Antibody Fv variants against a Solobacterium GntR-family regulator

The target is a GntR-family transcriptional regulator from Solobacterium.

Target sequence: MSWEFRSDQAIYPQLVSIIKRRIVTGVYPAGSKLPSVRELAEESGVNPNTMQRALTGLEQEGLVYTQRTAGRFVSEDKSMLDGIKNEEAKSLTEGYYAKLKKLGYSKAEMIDFINMQGEE

Starting Fv, with heavy (HC) and light (LC) chains each numbered sequentially: VH: QVQLQESGPGLVKPSQTLSLTCSFSGFSISSEDTLSGWIRQPSGKGLEWLAHIFSSGNTVYNPSLKSRLTISKDTSKNQVSLKITSVTAADTAVYFCARQDWERFGFDSWGQGTLVTVSS VL: DIQMTQSTSSLSASVGDRVTITCRASLSVLGALNWYQQKPGKAVKLLIYWASDLQSGVPSRFSGSGSGTDYTLTISSLQQEDFATYFCQQNLISPFTFGQGTKLEIK

The predicted pose of the binder on its target:
């Protein structure tokens, strides 16, 4: 599984965002066992202690939980995961609108840009 | 007592393949909690990380050299090897092998280094 | 790639001096920062890992500090055996890049 980090932006926020996105999109399915810290560190090239910190943070947010001796698991609460995914989509849409509005585009033109994605 | 010893050709002609071997004693490269790597140092210059190989057999390469590098291990001989294809004068350096553990994620045992000169 | 910069390539000092060596990362490395000592004819030695943790067998006069992008190695009272080249390394993400080194010379 590939990991893509931008070299001009802080690594830790990107690490957390990638894992969180995999969880909410179902790449790591609800209730499934996550790969170990070592497996994730090997795949990503990220320091295992930093990977451990990211997973602990996601556990504090409720996206993963630990079963002693069994490992870490994705939350079984699909409704909560769907809610997080929808909030991210809303945030991205607001950012898209704000940035293009600053460039002088109308809402209609922004909608046209989106429609052109499927026709290219 | 962990000891690492590099072995290499000393002199290699341009365009040839450079092959290096690291022999470990006092430690098994099959240990789950470690990884082995190669670092090089051109004369009068700094250190450049080249590659890691994990006990699992998974590999990580420096992207700037990835197309020319192959790291491998032979657990029966307790050895790790590095190959660099299509060498140029820029590959002239002292080559070190080193061990890194998962807890510290630092190179806590290094070989003494072996000089490789690329020259016609 | 995260670039590691040691702004001083060579530093002169006397036995007994307090010496600091600096290292700057192009991005925050979250304390994933190691220090190494290199002497001619000897194996490279890990001194400090995780920015401030002292490796076993390293004298307590060595210490590390810093966070984010800025890190320092300090030798509290320089000894004759401490004249060497010192490298920082970020260990957050591959490629695990090194600083160019700071050579500590006797004054």
């Amino acid at each position: 599984m590939s990991w893509e980090f931008r070299s001009d932006q802080a690594i830790y926020p990107q690490l957390v965002s990638i894992i969180k996105r995999r969880i909410v999109t179902g790449v790591y399915p609800a209730g499934s066992k996550l790969p170990s810290v070592r497996e994730l560190a090997e795949e990503s090239g990220v320091n295992p202690n930093t990977m451990q910190r990211a997973l602990t943070g996601l556990e504090q947010e409720g996206l993963v939980y630990t079963q002693r001796t069994a490992g870490r698991f994705v939350s079984e609460d699909k409704s909560m995961l769907d809610g997080i995914k929808n909030e991210e989509a809303k945030s991205l849409t607001e950012g898209y609108y704000a940035k293009l509005k600053k460039l002088g585009y109308s809402k209609a033109e922004m909608i046209d840009f989106i429609n052109m994605q499927g026709e290219e | 007592q962990v000891q690492l010893q590099e072995s290499g050709p000393g002199l290699v002609k341009p365009s040839q393949t450079l092959s290096l071997t690291c022999s470990f004693s006092g430690f098994s490269i099959s240990s789950e909690d470690t990884l082995s790597g190669w670092i090089r140092q051109p004369s009068g210059k700094g250190l450049e990380w080249l590659a890691h190989i994990f006990s699992s057999g998974n590999t990580v390469y420096n992207p700037s050299l990835k197309s020319r590098l192959t790291i491998s291990k032979d657990t029966s001989k307790n050895q790790v090897s590095l190959k660099i294809t299509s060498v140029t004068a820029a590959d002239t350096a002292v080559y070190f092998c080193a061990r890194q553990d998962w807890e510290r994620f630092g190179f806590d045992s290094w070989g003494q280094g072996t000089l490789v000169t690329v020259s016609s | 790639d995260i670039q590691m910069t040691q702004s001083t390539s060579s530093l002169s000092a006397s036995v007994g001096d307090r010496v600091t060596i600096t290292c700057r990362a192009s991005l925050s490395v979250l304390g994933a920062l190691n220090w190494y000592q290199q002497k001619p004819g000897k194996a490279v030695k890990l001194l400090i890992y995780w920015a401030s943790d002292l490796q076993s067998g390293v004298p307590s006069r060595f210490s590390g500090s810093g966070s984010g992008t800025d890190y320092t190695l300090t030798i509290s009272s320089l000894q004759q055996e401490d004249f060497a080249t010192y490298f920082c390394q970020q260990n957050l993400i591959s490629p695990f890049t090194f600083g160019q080194g700071t050579k500590l010379e006797i004054k």

All structures and effects on binding described here come from calculation, not experiment.

1. HC S56->R is predicted to bind far worse than the starting design. In CDR-H2, HC S56 hydrogen-bonds to target E42. Arginine could in principle pair with that glutamate, but the calculation finds no reliable placement for this variant. The site may need a short donor and lack room for a long one. The starting design remains the template.

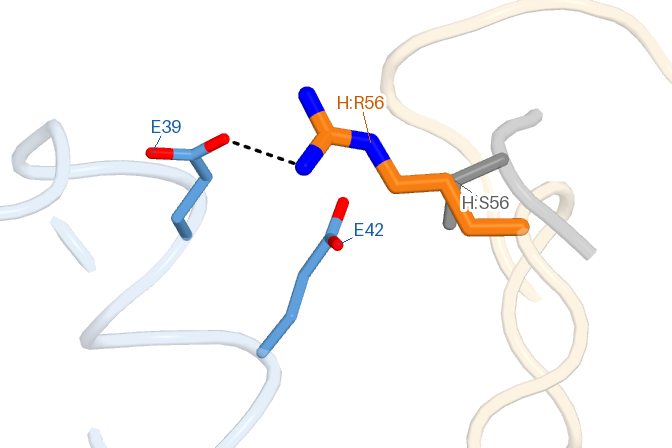
HC S56->R beside target E39 and E42, with the old side chain gray, the new one orange and target residues blue. In every panel, a dashed line is a polar contact in that particular model; a bond that most other predictions lack is treated as absent in the text.

2. HC V60->L is a better predicted binder. The valine, also in CDR-H2, only grazes target E42, whereas leucine rests against target G45. Glycine leaves its backbone exposed, and the longer aliphatic side chain probably reaches far enough to cover it. This variant becomes the template.

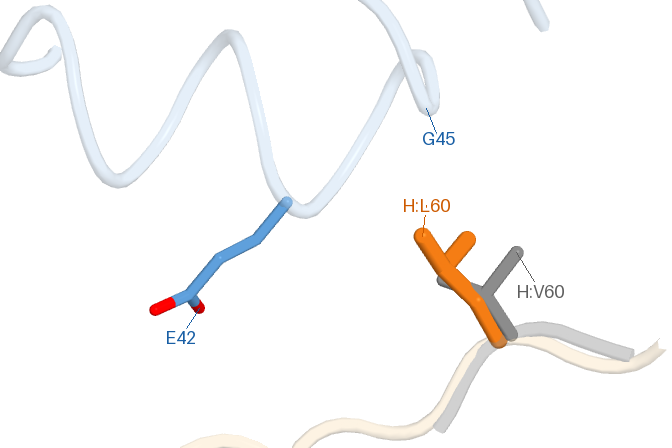
HC V60->L with target E42 and G45.

3. HC W102->L is disfavored by the calculation. The CDR-H3 tryptophan lies across target R38, A41, E42 and P48, while leucine retains just a faint contact with R38. HC N58 gains packing against target E42, but this does not make up the difference. Hydrophobicity alone seems insufficient on this helical surface, which suits a broad, flat ring. The tryptophan stays.

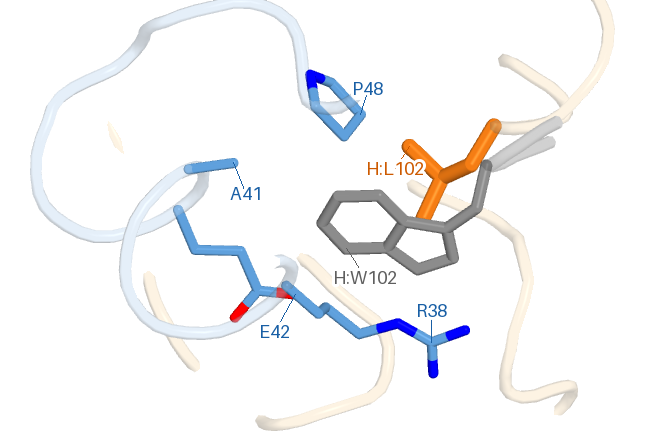
HC W102->L with target R38, A41, E42 and P48.

4. LC N91->S is predicted to be advantageous. Both residues at this CDR-L3 position make the same kinds of hydrogen bond to target N47, including a backbone bond, so the contacts do not explain the gain. The smaller serine may simply fit with less strain. It joins HC L60 in the template.

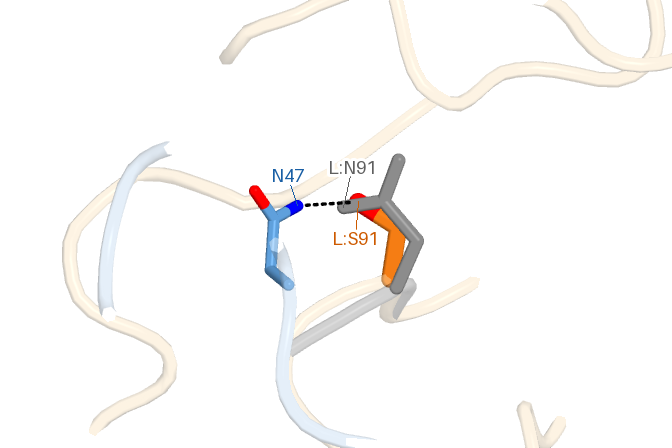
LC N91->S beside target N47.

5. LC L27->G is predicted to be very damaging. The CDR-L1 leucine sits against Q9 in a target loop, and glycine keeps no lasting contact. A hydrogen bond from LC S91 to target N47 also disappears. Besides removing packing surface, glycine may loosen CDR-L1 and disturb its neighbors. The template keeps leucine.

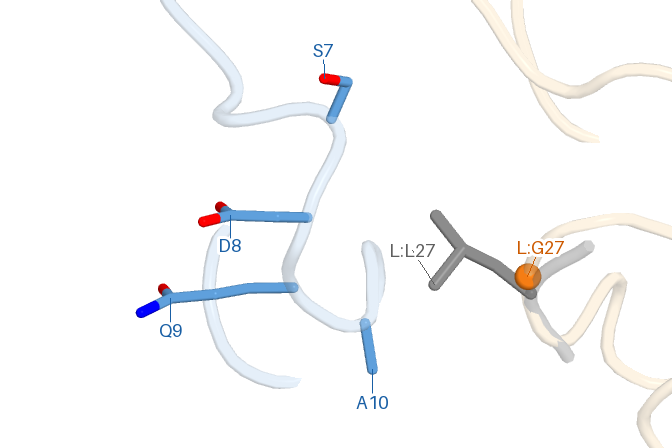
LC L27->G with target S7, D8, Q9 and A10.

6. LC S94->H gives a poorer predicted binder. In CDR-L3, LC S94 forms a backbone-to-backbone hydrogen bond with target G45. Histidine preserves it and adds packing on the same glycine, so no lost contact accounts for the result. Crowding, or the cost of partly burying a polar ring, is a possible cause. The change is dropped.

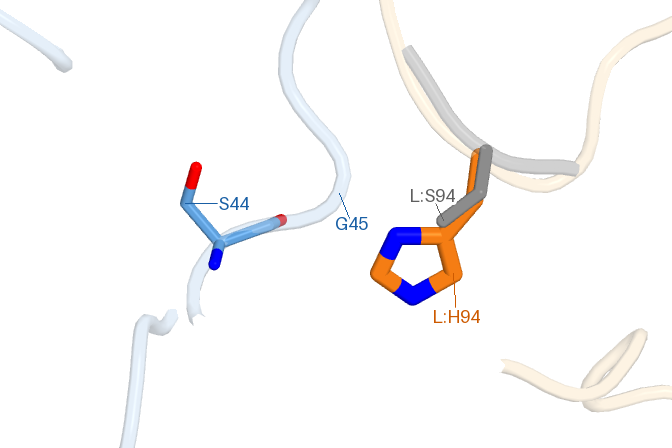
LC S94->H with target S44 and G45.

7. LC S94->R is strongly disfavored by the calculation. Like histidine, arginine retains the main-chain bond and adds contact with target G45. Together, the two variants suggest that this close approach of backbones suits a small side chain, and that extra contact need not help. Serine is retained.

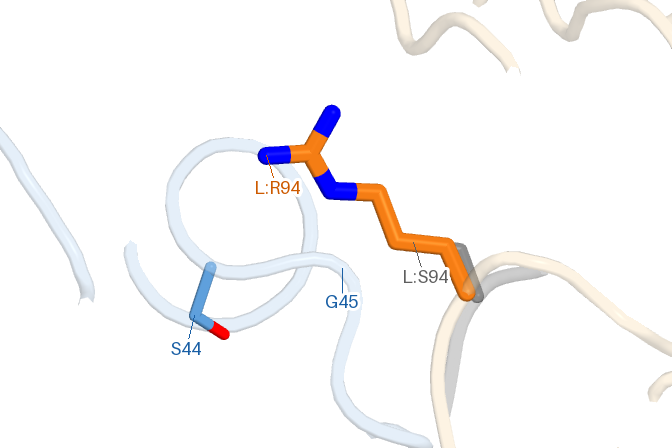
LC S94->R with target S44 and G45.

8. LC L30->D is predicted to bind better. The CDR-L1 leucine packs against target Y12, while aspartate only brushes Y12 and R53. Direct contact therefore does little to explain the improvement. A plausible inference is that the negative charge is attracted to target R53 even without a salt bridge. The template now carries LC D30 along with HC L60 and LC S91.

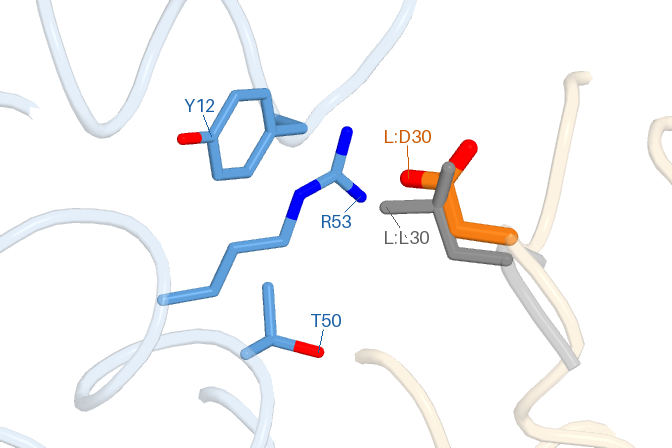
LC L30->D with target Y12, T50 and R53.

9. LC W50->T is predicted to be tolerated, with binding about unchanged. The CDR-L2 tryptophan covers target N47 and N49, whereas threonine makes no persistent contact. Packing an indole against these polar amides apparently brings little net benefit, in contrast to the role of HC W102. With no clear gain, the template stays as it is.

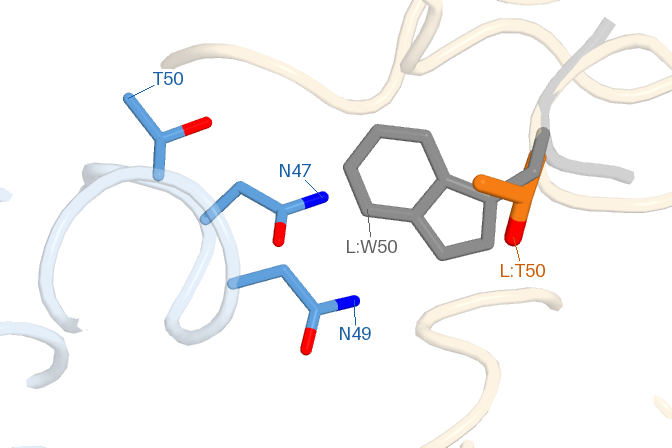
LC W50->T with target N47, N49 and T50.

10. HC E32->W is predicted to bind worse. The backbone hydrogen bond from this CDR-H1 position to target R38 survives, the new ring packs against R38, and HC S55 gains a hydrogen bond to it as well. However, the salt bridge between HC D33 and target R38 is lost. That loss, together with the removal of a nearby negative charge, probably outweighs the additions. Glutamate stays.

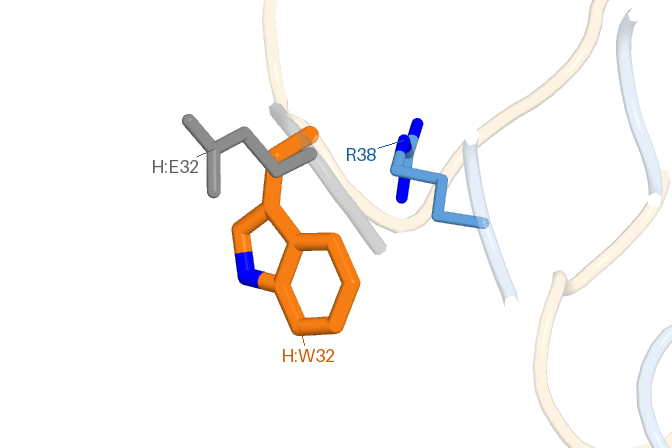
HC E32->W beside target R38.

11. LC I93->F is a much poorer predicted binder. The CDR-L3 isoleucine fits against a hydrophobic patch formed by target F5, I11 and V46. Phenylalanine keeps these contacts and reaches target G45 too, while LC W50 loses its packing on target N47. Variant 9 suggests that this loss matters little, so the likelier problem is a rigid ring that fits the patch badly. The change is not kept.

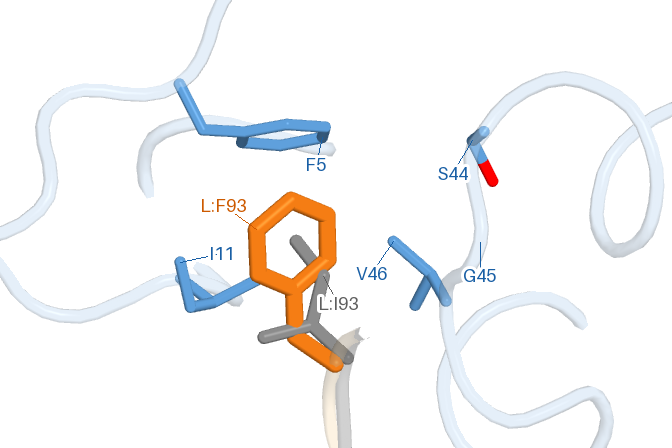
LC I93->F with target F5, I11, S44, G45 and V46.

12. LC D30->G is predicted to be severely damaging. Aspartate lightly touches target Y12 and R53, and glycine keeps only the marginal contact with R53, a difference too small to explain the outcome. Losing the charge near R53 would fit the preference for aspartate over leucine, and added loop flexibility may contribute. Aspartate remains in the template.

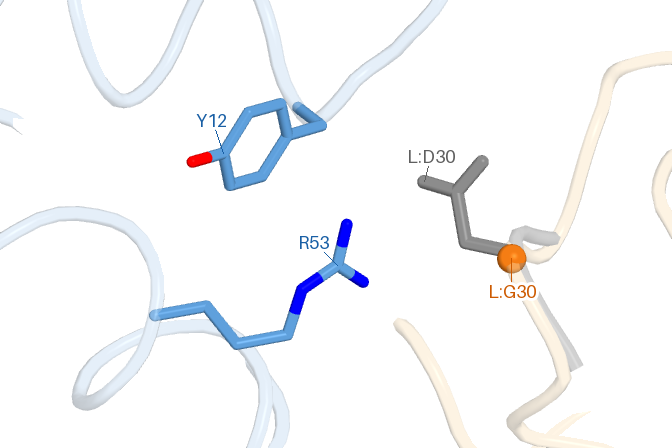
LC D30->G with target Y12 and R53.

13. LC W50->L leaves predicted binding essentially unchanged. Leucine maintains the packing on target N49 but gives up that on N47. As with threonine, the result suggests that this position does not depend on a large aromatic side chain. The template again keeps tryptophan.

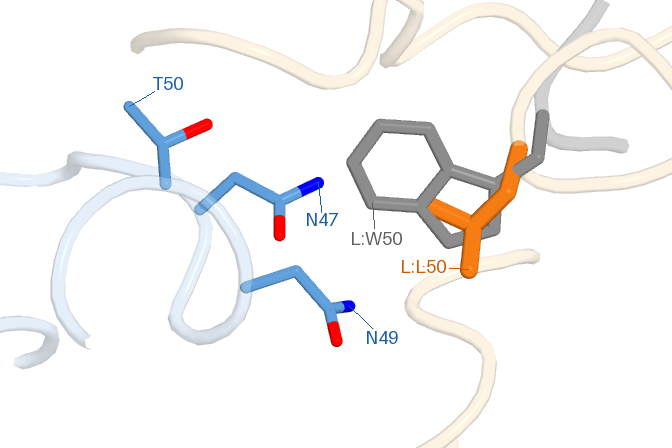
LC W50->L with target N47, N49 and T50.

14. HC D33->K is heavily disfavored by the calculation. The CDR-H1 aspartate forms a salt bridge with target R38, whereas lysine finds no stable partner and the Fv shifts on the target. HC E32 trades its backbone hydrogen bond to R38 for a salt bridge, HC L35 meets target P48, and HC F54 meets R38. Meanwhile, HC W102 loses its hold on target A41 and E42. Repulsion between lysine and R38 probably drives this rearrangement, and the change is not adopted.

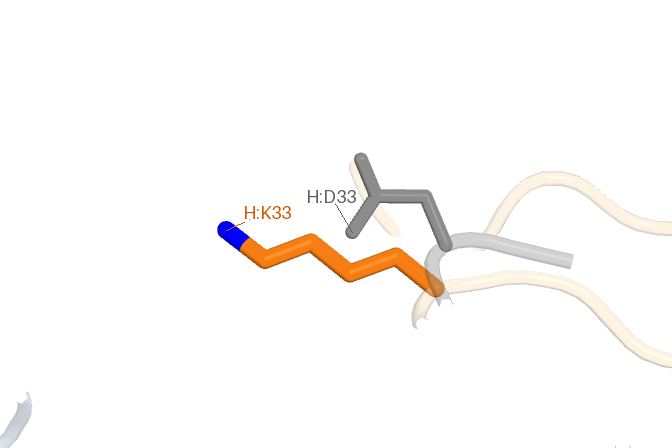
HC D33->K, with the previous binder overlaid on the new pose and no target residue near enough to be drawn.

The best design is the template from variant 8, which combines HC V60->L + LC N91->S + LC L30->D. It is predicted to bind far better than the starting design, and its interface is modelled with confidence.

Final sequence: VH: QVQLQESGPGLVKPSQTLSLTCSFSGFSISSEDTLSGWIRQPSGKGLEWLAHIFSSGNTLYNPSLKSRLTISKDTSKNQVSLKITSVTAADTAVYFCARQDWERFGFDSWGQGTLVTVSS VL: DIQMTQSTSSLSASVGDRVTITCRASLSVDGALNWYQQKPGKAVKLLIYWASDLQSGVPSRFSGSGSGTDYTLTISSLQQEDFATYFCQQSLISPFTFGQGTKLEIK

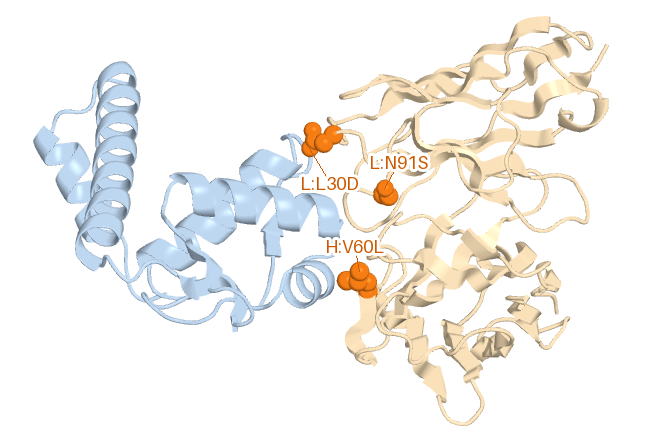
The whole final complex, with the target pale blue, the binder pale orange and the side chains that differ from the start as orange spheres.

On the heavy chain, the predictions favor acidic residues at HC 32 and 33 facing target R38, and a broad aromatic ring at HC 102 spanning target R38, A41, E42 and P48. They also favor a short hydrogen-bond donor at HC 56 for target E42, and leucine over valine at HC 60 to reach target G45. HC F54, N58, E103 and F105 contribute modelled contacts too, but no variant tests them.

On the light chain, CDR-L3 makes backbone hydrogen bonds to target G45 and N47, and the predictions favor small serines at LC 91 and 94. Between them, the untested LC L92 packs against target I11 and T50, and isoleucine is preferred to phenylalanine at LC 93 for target F5, I11 and V46. CDR-L1 fares best with leucine at LC 27 against target D8 and Q9, and aspartate at LC 30 near target R53. LC 50 accepts both smaller side chains tried.

The calculations argue against positive charge at HC 33, arginine at HC 56, extra bulk at HC 32, LC 93 or LC 94, a smaller side chain at HC 102, and glycine at LC 27 or 30. For this target, they appear to reward matching charge and side-chain size more than added contact.